The target and the starting antibody Fv are given first, with residues numbered sequentially along each chain.

Target, a PASTA domain-containing protein from Mycobacterium: MPDLIGQNAGPVEDRLKGLGITNIELSSANPEYKSVWVASNWTVVSTDPPPGCSINAHHQVVVYVTK

Starting design, HC then LC: VH: EVKLQESGGGLVQPGGSLKLSCATSGFTFSDYTMYWVRQTPEKRLEWVAYITEEEGSTYYPDTVKGRFTISRDNAKNTLYLQMSRLKSEDTAMYYCARGDRKRGLEYWGQGTTVTVSS VL: DIVLTQSPSSLSASLGDTITITCHASQNIYGLLSWYQQKPGNIPKLLIYKADNLNTGVPSRFSGSGSGTGFTLTISSLQPEDIATYYCQQYRTYPRTFGGGTKLEIK

Here is the predicted structure of the unmutated complex.
Amino acid sequence: MPDLIGQNAGPVEDRLKGLGITNIELSSANPEYKSVWVASNWTVVSTDPPPGCSINAHHQVVVYVTK
Amino acid sequence: EVKLQESGGGLVQPGGSLKLSCATSGFTFSDYTMYWVRQTPEKRLEWVAYITEEEGSTYYPDTVKGRFTISRDNAKNTLYLQMSRLKSEDTAMYYCARGDRKRGLEYWGQGTTVTVSS
Amino acid sequence: DIVLTQSPSSLSASLGDTITITCHASQNIYGLLSWYQQKPGNIPKLLIYKADNLNTGVPSRFSGSGSGTGFTLTISSLQPEDIATYYCQQYRTYPRTFGGGTKLEIK
Repeated sequence: MPDLIGQNAGPVEDRLKGLGITNIELSSANPEYKSVWVASNWTVVSTDPPPGCSINAHHQVVVYVTK
Repeated sequence: EVKLQESGGGLVQPGGSLKLSCATSGFTFSDYTMYWVRQTPEKRLEWVAYITEEEGSTYYPDTVKGRFTISRDNAKNTLYLQMSRLKSEDTAMYYCARGDRKRGLEYWGQGTTVTVSS
Repeated sequence: DIVLTQSPSSLSASLGDTITITCHASQNIYGLLSWYQQKPGNIPKLLIYKADNLNTGVPSRFSGSGSGTGFTLTISSLQPEDIATYYCQQYRTYPRTFGGGTKLEIK
């Protein structure tokens, strides 16, 4: 699992797909803006699995983002 | 019906070892992340181990890293926690839990008690 | 590690009251906070996730608010079954950490 924390969320899904990961969800960590419509407006604040964790193509990856 | 049941707790001396089991049913076990969480006698809750889906990557807090090993047997629908070099501060009720990365720990077992007494 | 400090550590209230419990995070956790209820002799139960989202089956008299470092659990119209200890838990970072708990008693 790469360290995506602090990066712009726009390219994140493509980067993870390029690593072979297909089960990806961007989730808002901001209670005021619950939906992520335009990923490039958001910044990664956390991932699950955490950075450095080994992942398979079918593992769920949740990328928490804020703006 | 999702069911989780821990077993294997007991009384051990400091420096001892113990292996906990968590039998699961009512869901496709290999599809889910699993956790061990403990509750101390002071009622504090502490995360102690995390294992990802399938053949599972593992993660631990520094307090147990190198002493505890989480593992899973997907053919038996069973989660394990191998504990070694036990200390008095490891005395707790140990719960297994099924994780949801978006919501948290929705399903918990009933717990098994580990007492480390000098 | 992110330390969660709950306040108060215990409180006593009357049936029908509205009470609030606070959780303070030592670092910004955005909205990545959950609340758990543990009734006496029972296992913990997830009440709220992502600061203000009610989990399935939780009565609407429970609500959550806050972001960043300050969070509040509010329980309105207190019922006898609300006797429990309440815990906050952050999931911005590993290790996942819990607050110290707030014990609620009803007169």

The structures and the outcomes below were all computed from models of the complex, and nothing was measured.

The site on the target combined strand residues (Glu25, Ser27, Ser28, Val45, Ser46, Asp48, Val62, Tyr64, Thr66) with loop residues, notably the proline run Pro49 to Pro51, Cys53, Ser54, and the stretch from Asn56 to Gln60. It therefore offered greasy patches, exposed backbone and a few charges. In the starting model, HC covered the proline loop, the histidines and Asp48, while LC covered Ala29, Val45, Tyr64 and Thr66. HC Arg101 and LC Arg96 both formed salt bridges with target Asp48, HC Lys102 paired with target Glu25, and LC Asp52 paired with target Lys34.

### Trial 1: HC p.Tyr50Phe

This mutation in CDR-H2 was computed to be neutral, so the starting design remained the running best. HC Tyr50 had hydrogen-bonded to target Asp48 and packed against target Pro50. Phe50 lost the hydrogen bond, as it has no hydroxyl, but kept the proline contact and added one with target Cys53. The extra nonpolar contact may have offset the lost polar one.

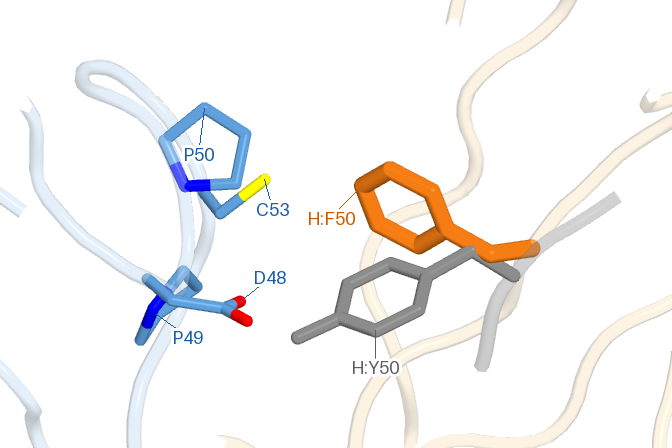
Close-up of HC p.Tyr50Phe, with the old side chain in gray, the new one in orange, and target residues Asp48, Pro49, Pro50 and Cys53 in blue. The close-ups each come from a single predicted structure, whose polar contacts are dashed; the discussion ignores those that don't recur across predictions.

### Trial 2: LC p.Arg92Ile

The mutant, changed in CDR-L3, scored above the starting design and became the running best. The only listed contact of LC Arg92 was a hydrogen bond from its own backbone to target Ser46, and Ile92 kept it. The arginine side chain had no recorded partner, so a likely reason for the predicted gain is that an unpaired charge was replaced by a nonpolar group.

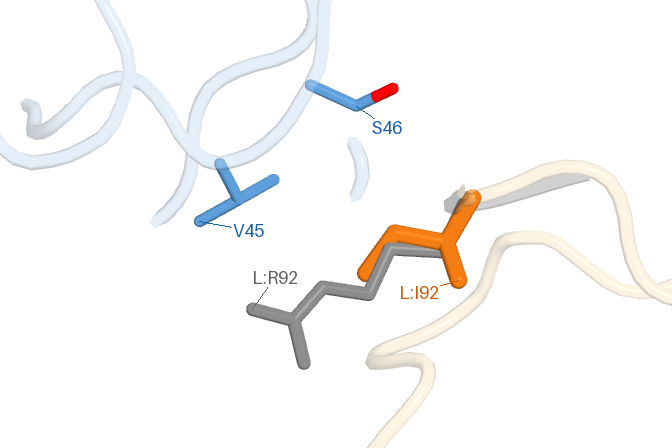
Close-up of LC p.Arg92Ile, with target residues Val45 and Ser46.

### Trial 3: HC p.Arg101Lys

In CDR-H3, this mutation left the prediction essentially unchanged, and the running best stayed as it was. HC Arg101 had formed a salt bridge with target Asp48, packed on Asp48, Pro49 and Val62, and hydrogen-bonded to the backbone of Gln60. Its own backbone also bonded to Tyr64. Lys101 kept both hydrogen bonds and still packed on Asp48 and Val62, now with Gln60, but the salt bridge was no longer listed. The shared positive charge and the retained contacts fit a neutral result.

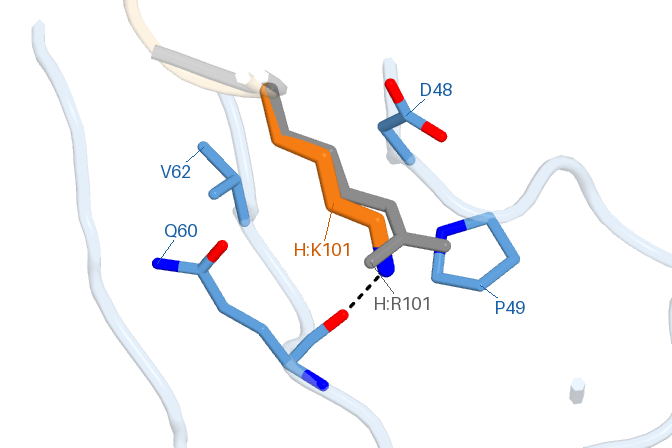
Close-up of HC p.Arg101Lys, with target residues Asp48, Pro49, Gln60 and Val62.

### Trial 4: HC p.Tyr59Arg + HC p.Lys102Leu

With these two mutations, in CDR-H2 and CDR-H3, the modelled interface improved, and the double mutant became the running best. HC Tyr59 had made only marginal contact with target Pro50, whereas Arg59 hydrogen-bonded to the backbone of Pro51. HC Lys102 gave up its salt bridge with target Glu25, and Leu102 packed on Glu25 and Val62 instead. Elsewhere, HC Asp31 gained a hydrogen bond to target His59, while HC Glu53 lost its bonds to His59 and Gln60. The two mutations came together, so this trial cannot say which one helped.

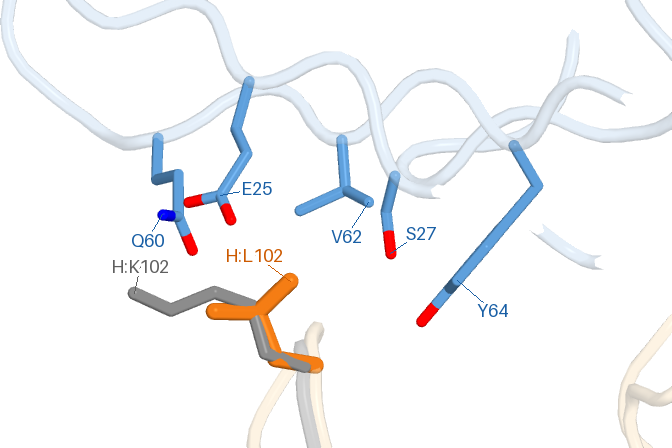
Close-up of HC p.Lys102Leu, with target residues Glu25, Ser27, Gln60, Val62 and Tyr64.

### Trial 5: HC p.Asp31Tyr + HC p.Arg101Tyr

This pair, in CDR-H1 and CDR-H3, was computed to be unfavorable and was not carried forward. HC Asp31 had hydrogen-bonded to target His59, but Tyr31 made no steady contact. HC Arg101 lost its salt bridge with target Asp48 and its side-chain bonds to the backbone of Asp48 and Gln60. Tyr101 kept the backbone bond to Tyr64 and packed on Gln60 and Val62. Losing a positive charge beside an aspartate is a plausible cause, though the two mutations were not separated.

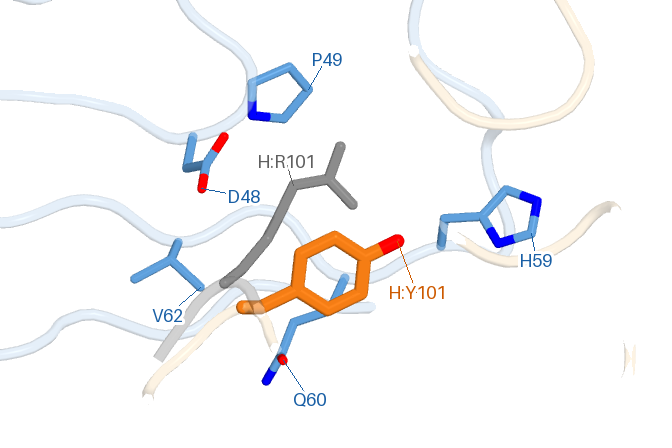
Close-up of HC p.Arg101Tyr, with target residues Asp48, Pro49, His59, Gln60 and Val62.

### Trial 6: HC p.Leu102Gly

The CDR-H3 mutant scored level with the running best, which was kept. HC Leu102 had packed on target Glu25 and Val62. Gly102, with no side chain, lost that packing, but its backbone hydrogen-bonded to target Tyr64. HC Ser30 and HC Glu54 also gained bonds, to His59 and Asn56. These gains may have balanced the loss. The leucine side chain was therefore not clearly essential to the prediction.

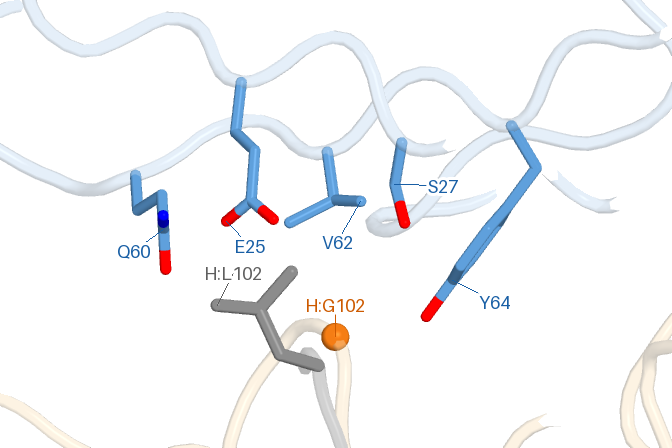
Close-up of HC p.Leu102Gly, with target residues Glu25, Ser27, Gln60, Val62 and Tyr64.

### Trial 7: LC p.Tyr30Phe

No real change was predicted for this CDR-L1 mutation, and the running best stood. Both LC Tyr30 and Phe30 packed on target Ala29, Val45 and Thr66. The hydroxyl had no listed hydrogen bond to the target, which fits its loss having little effect.

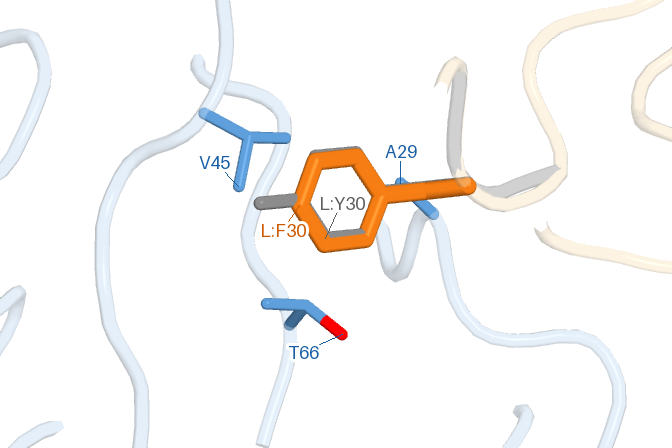
Close-up of LC p.Tyr30Phe, with target residues Ala29, Val45 and Thr66.

### Trial 8: LC p.Leu32Ile

Here the modelled interface deteriorated, and the CDR-L1 mutant was set aside. LC Leu32 and Ile32 both packed on target Ala29 and Tyr64, but the neighboring LC Tyr91 lost its own packing on Tyr64. The two side chains are equally greasy and differ in shape, so a poorer fit around Tyr64 is a reasonable inference.

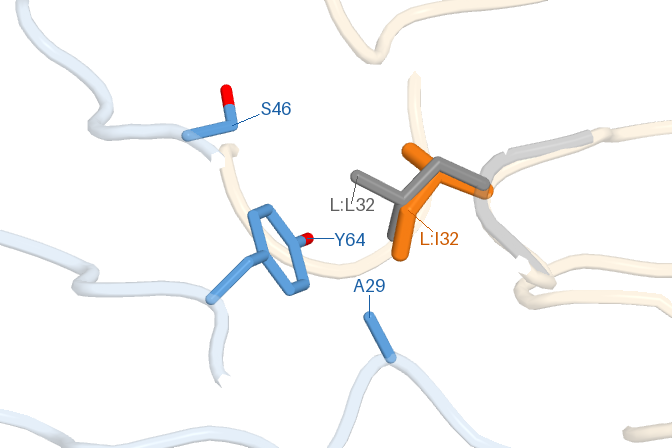
Close-up of LC p.Leu32Ile, with target residues Ala29, Ser46 and Tyr64.

### Trial 9: HC p.Glu54Ser

This CDR-H2 mutant was predicted to be on a par with the running best, which did not change. HC Glu54 had packed on target His59, while the smaller Ser54 made no steady contact. HC Asp31 also lost its hydrogen bond to His59. The contacts alone do not explain why these losses cost nothing in the prediction.

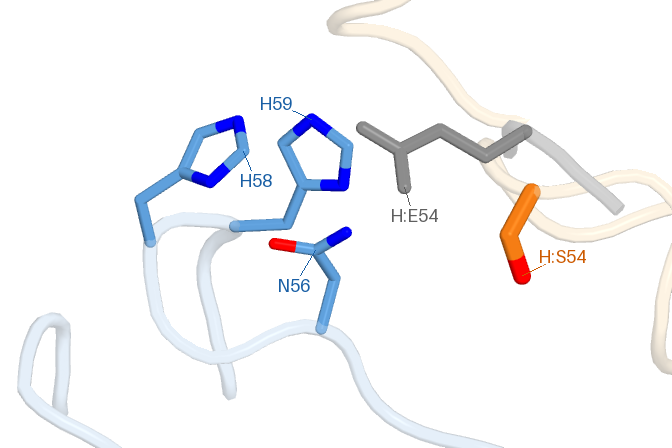
Close-up of HC p.Glu54Ser, with target residues Asn56, His58 and His59.

### Trial 10: HC p.Arg101Lys

The mutation from Trial 3, now tested alongside HC Arg59 and HC Leu102, scored above the running best and replaced it. HC Arg101 again gave up its listed salt bridge with target Asp48 and its bond to the Asp48 backbone. Lys101 still packed on Asp48, Gln60 and Val62, and kept the bonds to the Gln60 backbone and to Tyr64. The contacts do not show why the swap was favorable here and neutral before. Only the surrounding design had changed.

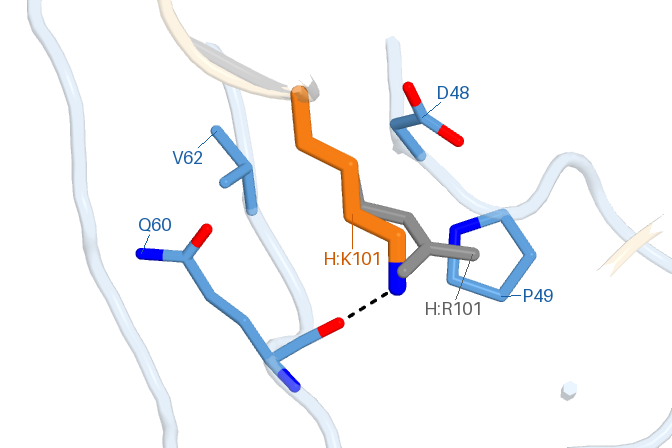
Close-up of HC p.Arg101Lys in the later background, with target residues Asp48, Pro49, Gln60 and Val62.

### Trial 11: HC p.Ser57Asp

The prediction for this CDR-H2 mutant was a tie, so the running best was retained. HC Ser57 had packed on target Cys53 and hydrogen-bonded to both the side chain and the backbone of Ser54. Asp57 did the same and also packed on Ser54. Nearby, HC Asp31 lost its contacts with His59, while HC Ser30 and HC Glu54 gained hydrogen bonds. Both side chains can hydrogen-bond, which fits the even result.

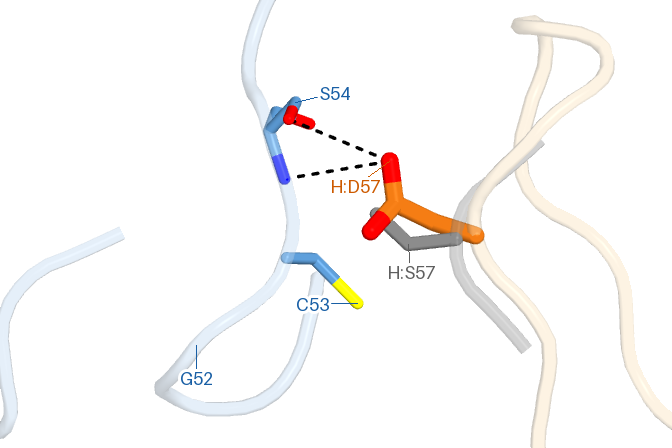
Close-up of HC p.Ser57Asp, with target residues Gly52, Cys53 and Ser54.

### Trial 12: LC p.Tyr94Phe

In CDR-L3, this mutation was computed to be favorable, and the mutant became the running best. LC Tyr94 and Phe94 both packed on target Pro50. The tyrosine hydroxyl had no listed partner, so a less polar ring may simply have suited the proline better. On HC, Glu53 regained its bonds to His59 and Gln60 and Thr52 packed on Pro49, while Asp31 lost its contacts with His59.

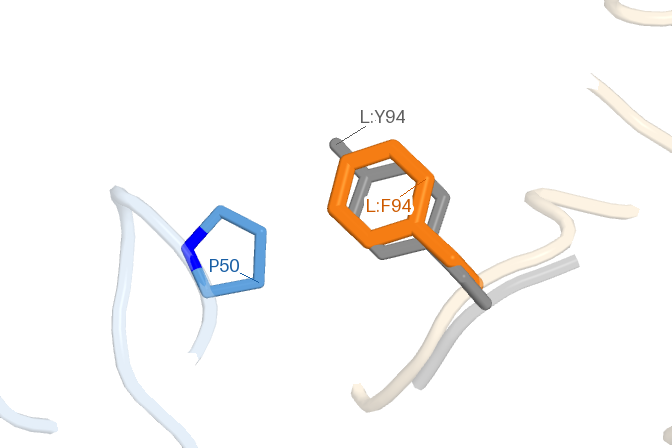
Close-up of LC p.Tyr94Phe, with target residue Pro50.

### Trial 13: HC p.Arg59Tyr

Returning this CDR-H2 position to its original residue scored below the running best, which was kept. HC Arg59 had packed on target Pro50 and hydrogen-bonded to the backbone of Pro51. Tyr59 kept only the packing. Losing that hydrogen bond is the likely reason, and this single mutation isolates the predicted value of arginine here.

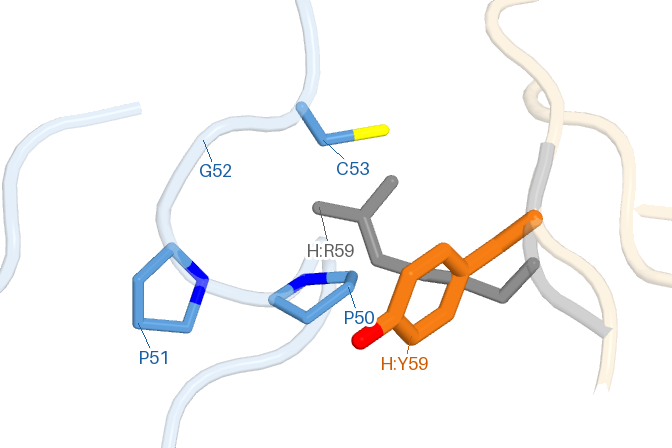
Close-up of HC p.Arg59Tyr, with target residues Pro50, Pro51, Gly52 and Cys53.

### Trial 14: LC p.Tyr30Leu

The CDR-L1 mutant was computed to be unfavorable, and the running best was unchanged. LC Leu30 packed on the same target residues as Tyr30: Ala29, Val45 and Thr66. Since phenylalanine had been neutral here, the missing aromatic ring is a likelier cause than the missing hydroxyl. HC Glu53 also lost its bonds to His59 and Gln60.

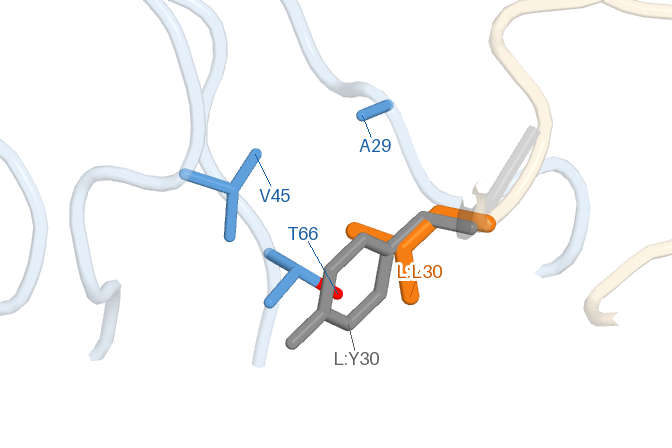
Close-up of LC p.Tyr30Leu, with target residues Ala29, Val45 and Thr66.

### Trial 15: HC p.Glu54Arg

This CDR-H2 charge reversal made no appreciable difference to the prediction, and the running best stayed in place. HC Glu54 had hydrogen-bonded to target Asn56 and packed on His58. Arg54 lost the bond but packed on both His58 and His59, a trade that may explain the balance.

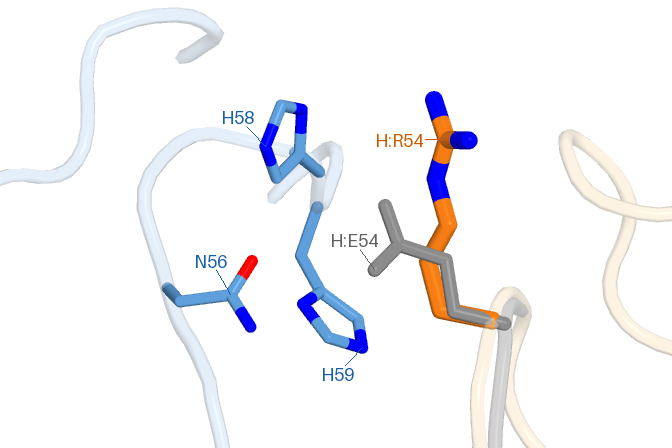
Close-up of HC p.Glu54Arg, with target residues Asn56, His58 and His59.

### The final design

The overall best was the mutant from Trial 12, carrying HC p.Tyr59Arg + HC p.Arg101Lys + HC p.Lys102Leu + LC p.Arg92Ile + LC p.Tyr94Phe. It was predicted to be far better than the starting design, with a confidently modelled interface.

Final design, HC then LC: VH: EVKLQESGGGLVQPGGSLKLSCATSGFTFSDYTMYWVRQTPEKRLEWVAYITEEEGSTRYPDTVKGRFTISRDNAKNTLYLQMSRLKSEDTAMYYCARGDKLRGLEYWGQGTTVTVSS VL: DIVLTQSPSSLSASLGDTITITCHASQNIYGLLSWYQQKPGNIPKLLIYKADNLNTGVPSRFSGSGSGTGFTLTISSLQPEDIATYYCQQYITFPRTFGGGTKLEIK

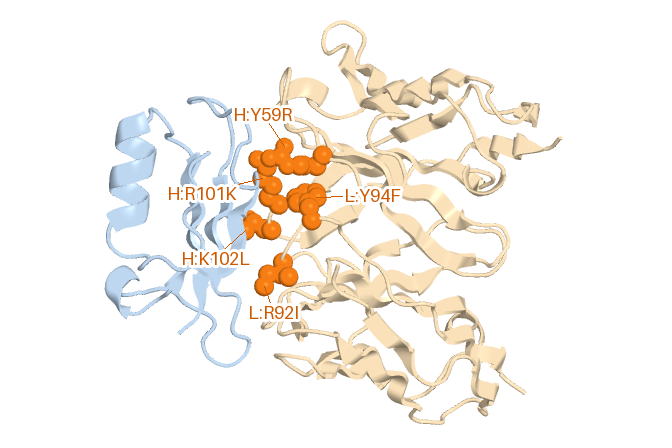
The whole final complex, with the target in pale blue, the binder in pale orange, and the side chains that differ from the start as orange spheres.

### What this target wants from a binder

The predictions favor an aromatic ring at LC 30, over target Ala29, Val45 and Thr66: tyrosine and phenylalanine tied, and leucine fell behind. At LC 32, beside Tyr64, they favor leucine over isoleucine. Against Pro50, phenylalanine was preferred to tyrosine at LC 94, while at HC 50 the two were equal.

At HC 59 they favor arginine, which reaches the backbone of Pro51, over tyrosine. HC 101, close to Asp48, seems to want a positive charge. Lysine matched or beat arginine depending on the background, and tyrosine did worse, though only alongside a second mutation. At LC 92, isoleucine was favored over an arginine with no recorded partner.

HC 54 and HC 57 looked tolerant. HC 102 remains uncertain, because leucine arrived with another mutation and later tied with glycine. The salt bridges from LC Asp52 to target Lys34 and from LC Arg96 to target Asp48 appear in the final model, but neither position was varied, so their worth is untested.

The things to avoid, on these predictions, are charges without a partner, the loss of the aromatic ring at LC 30, and the assumption that a mutation will score the same in every background.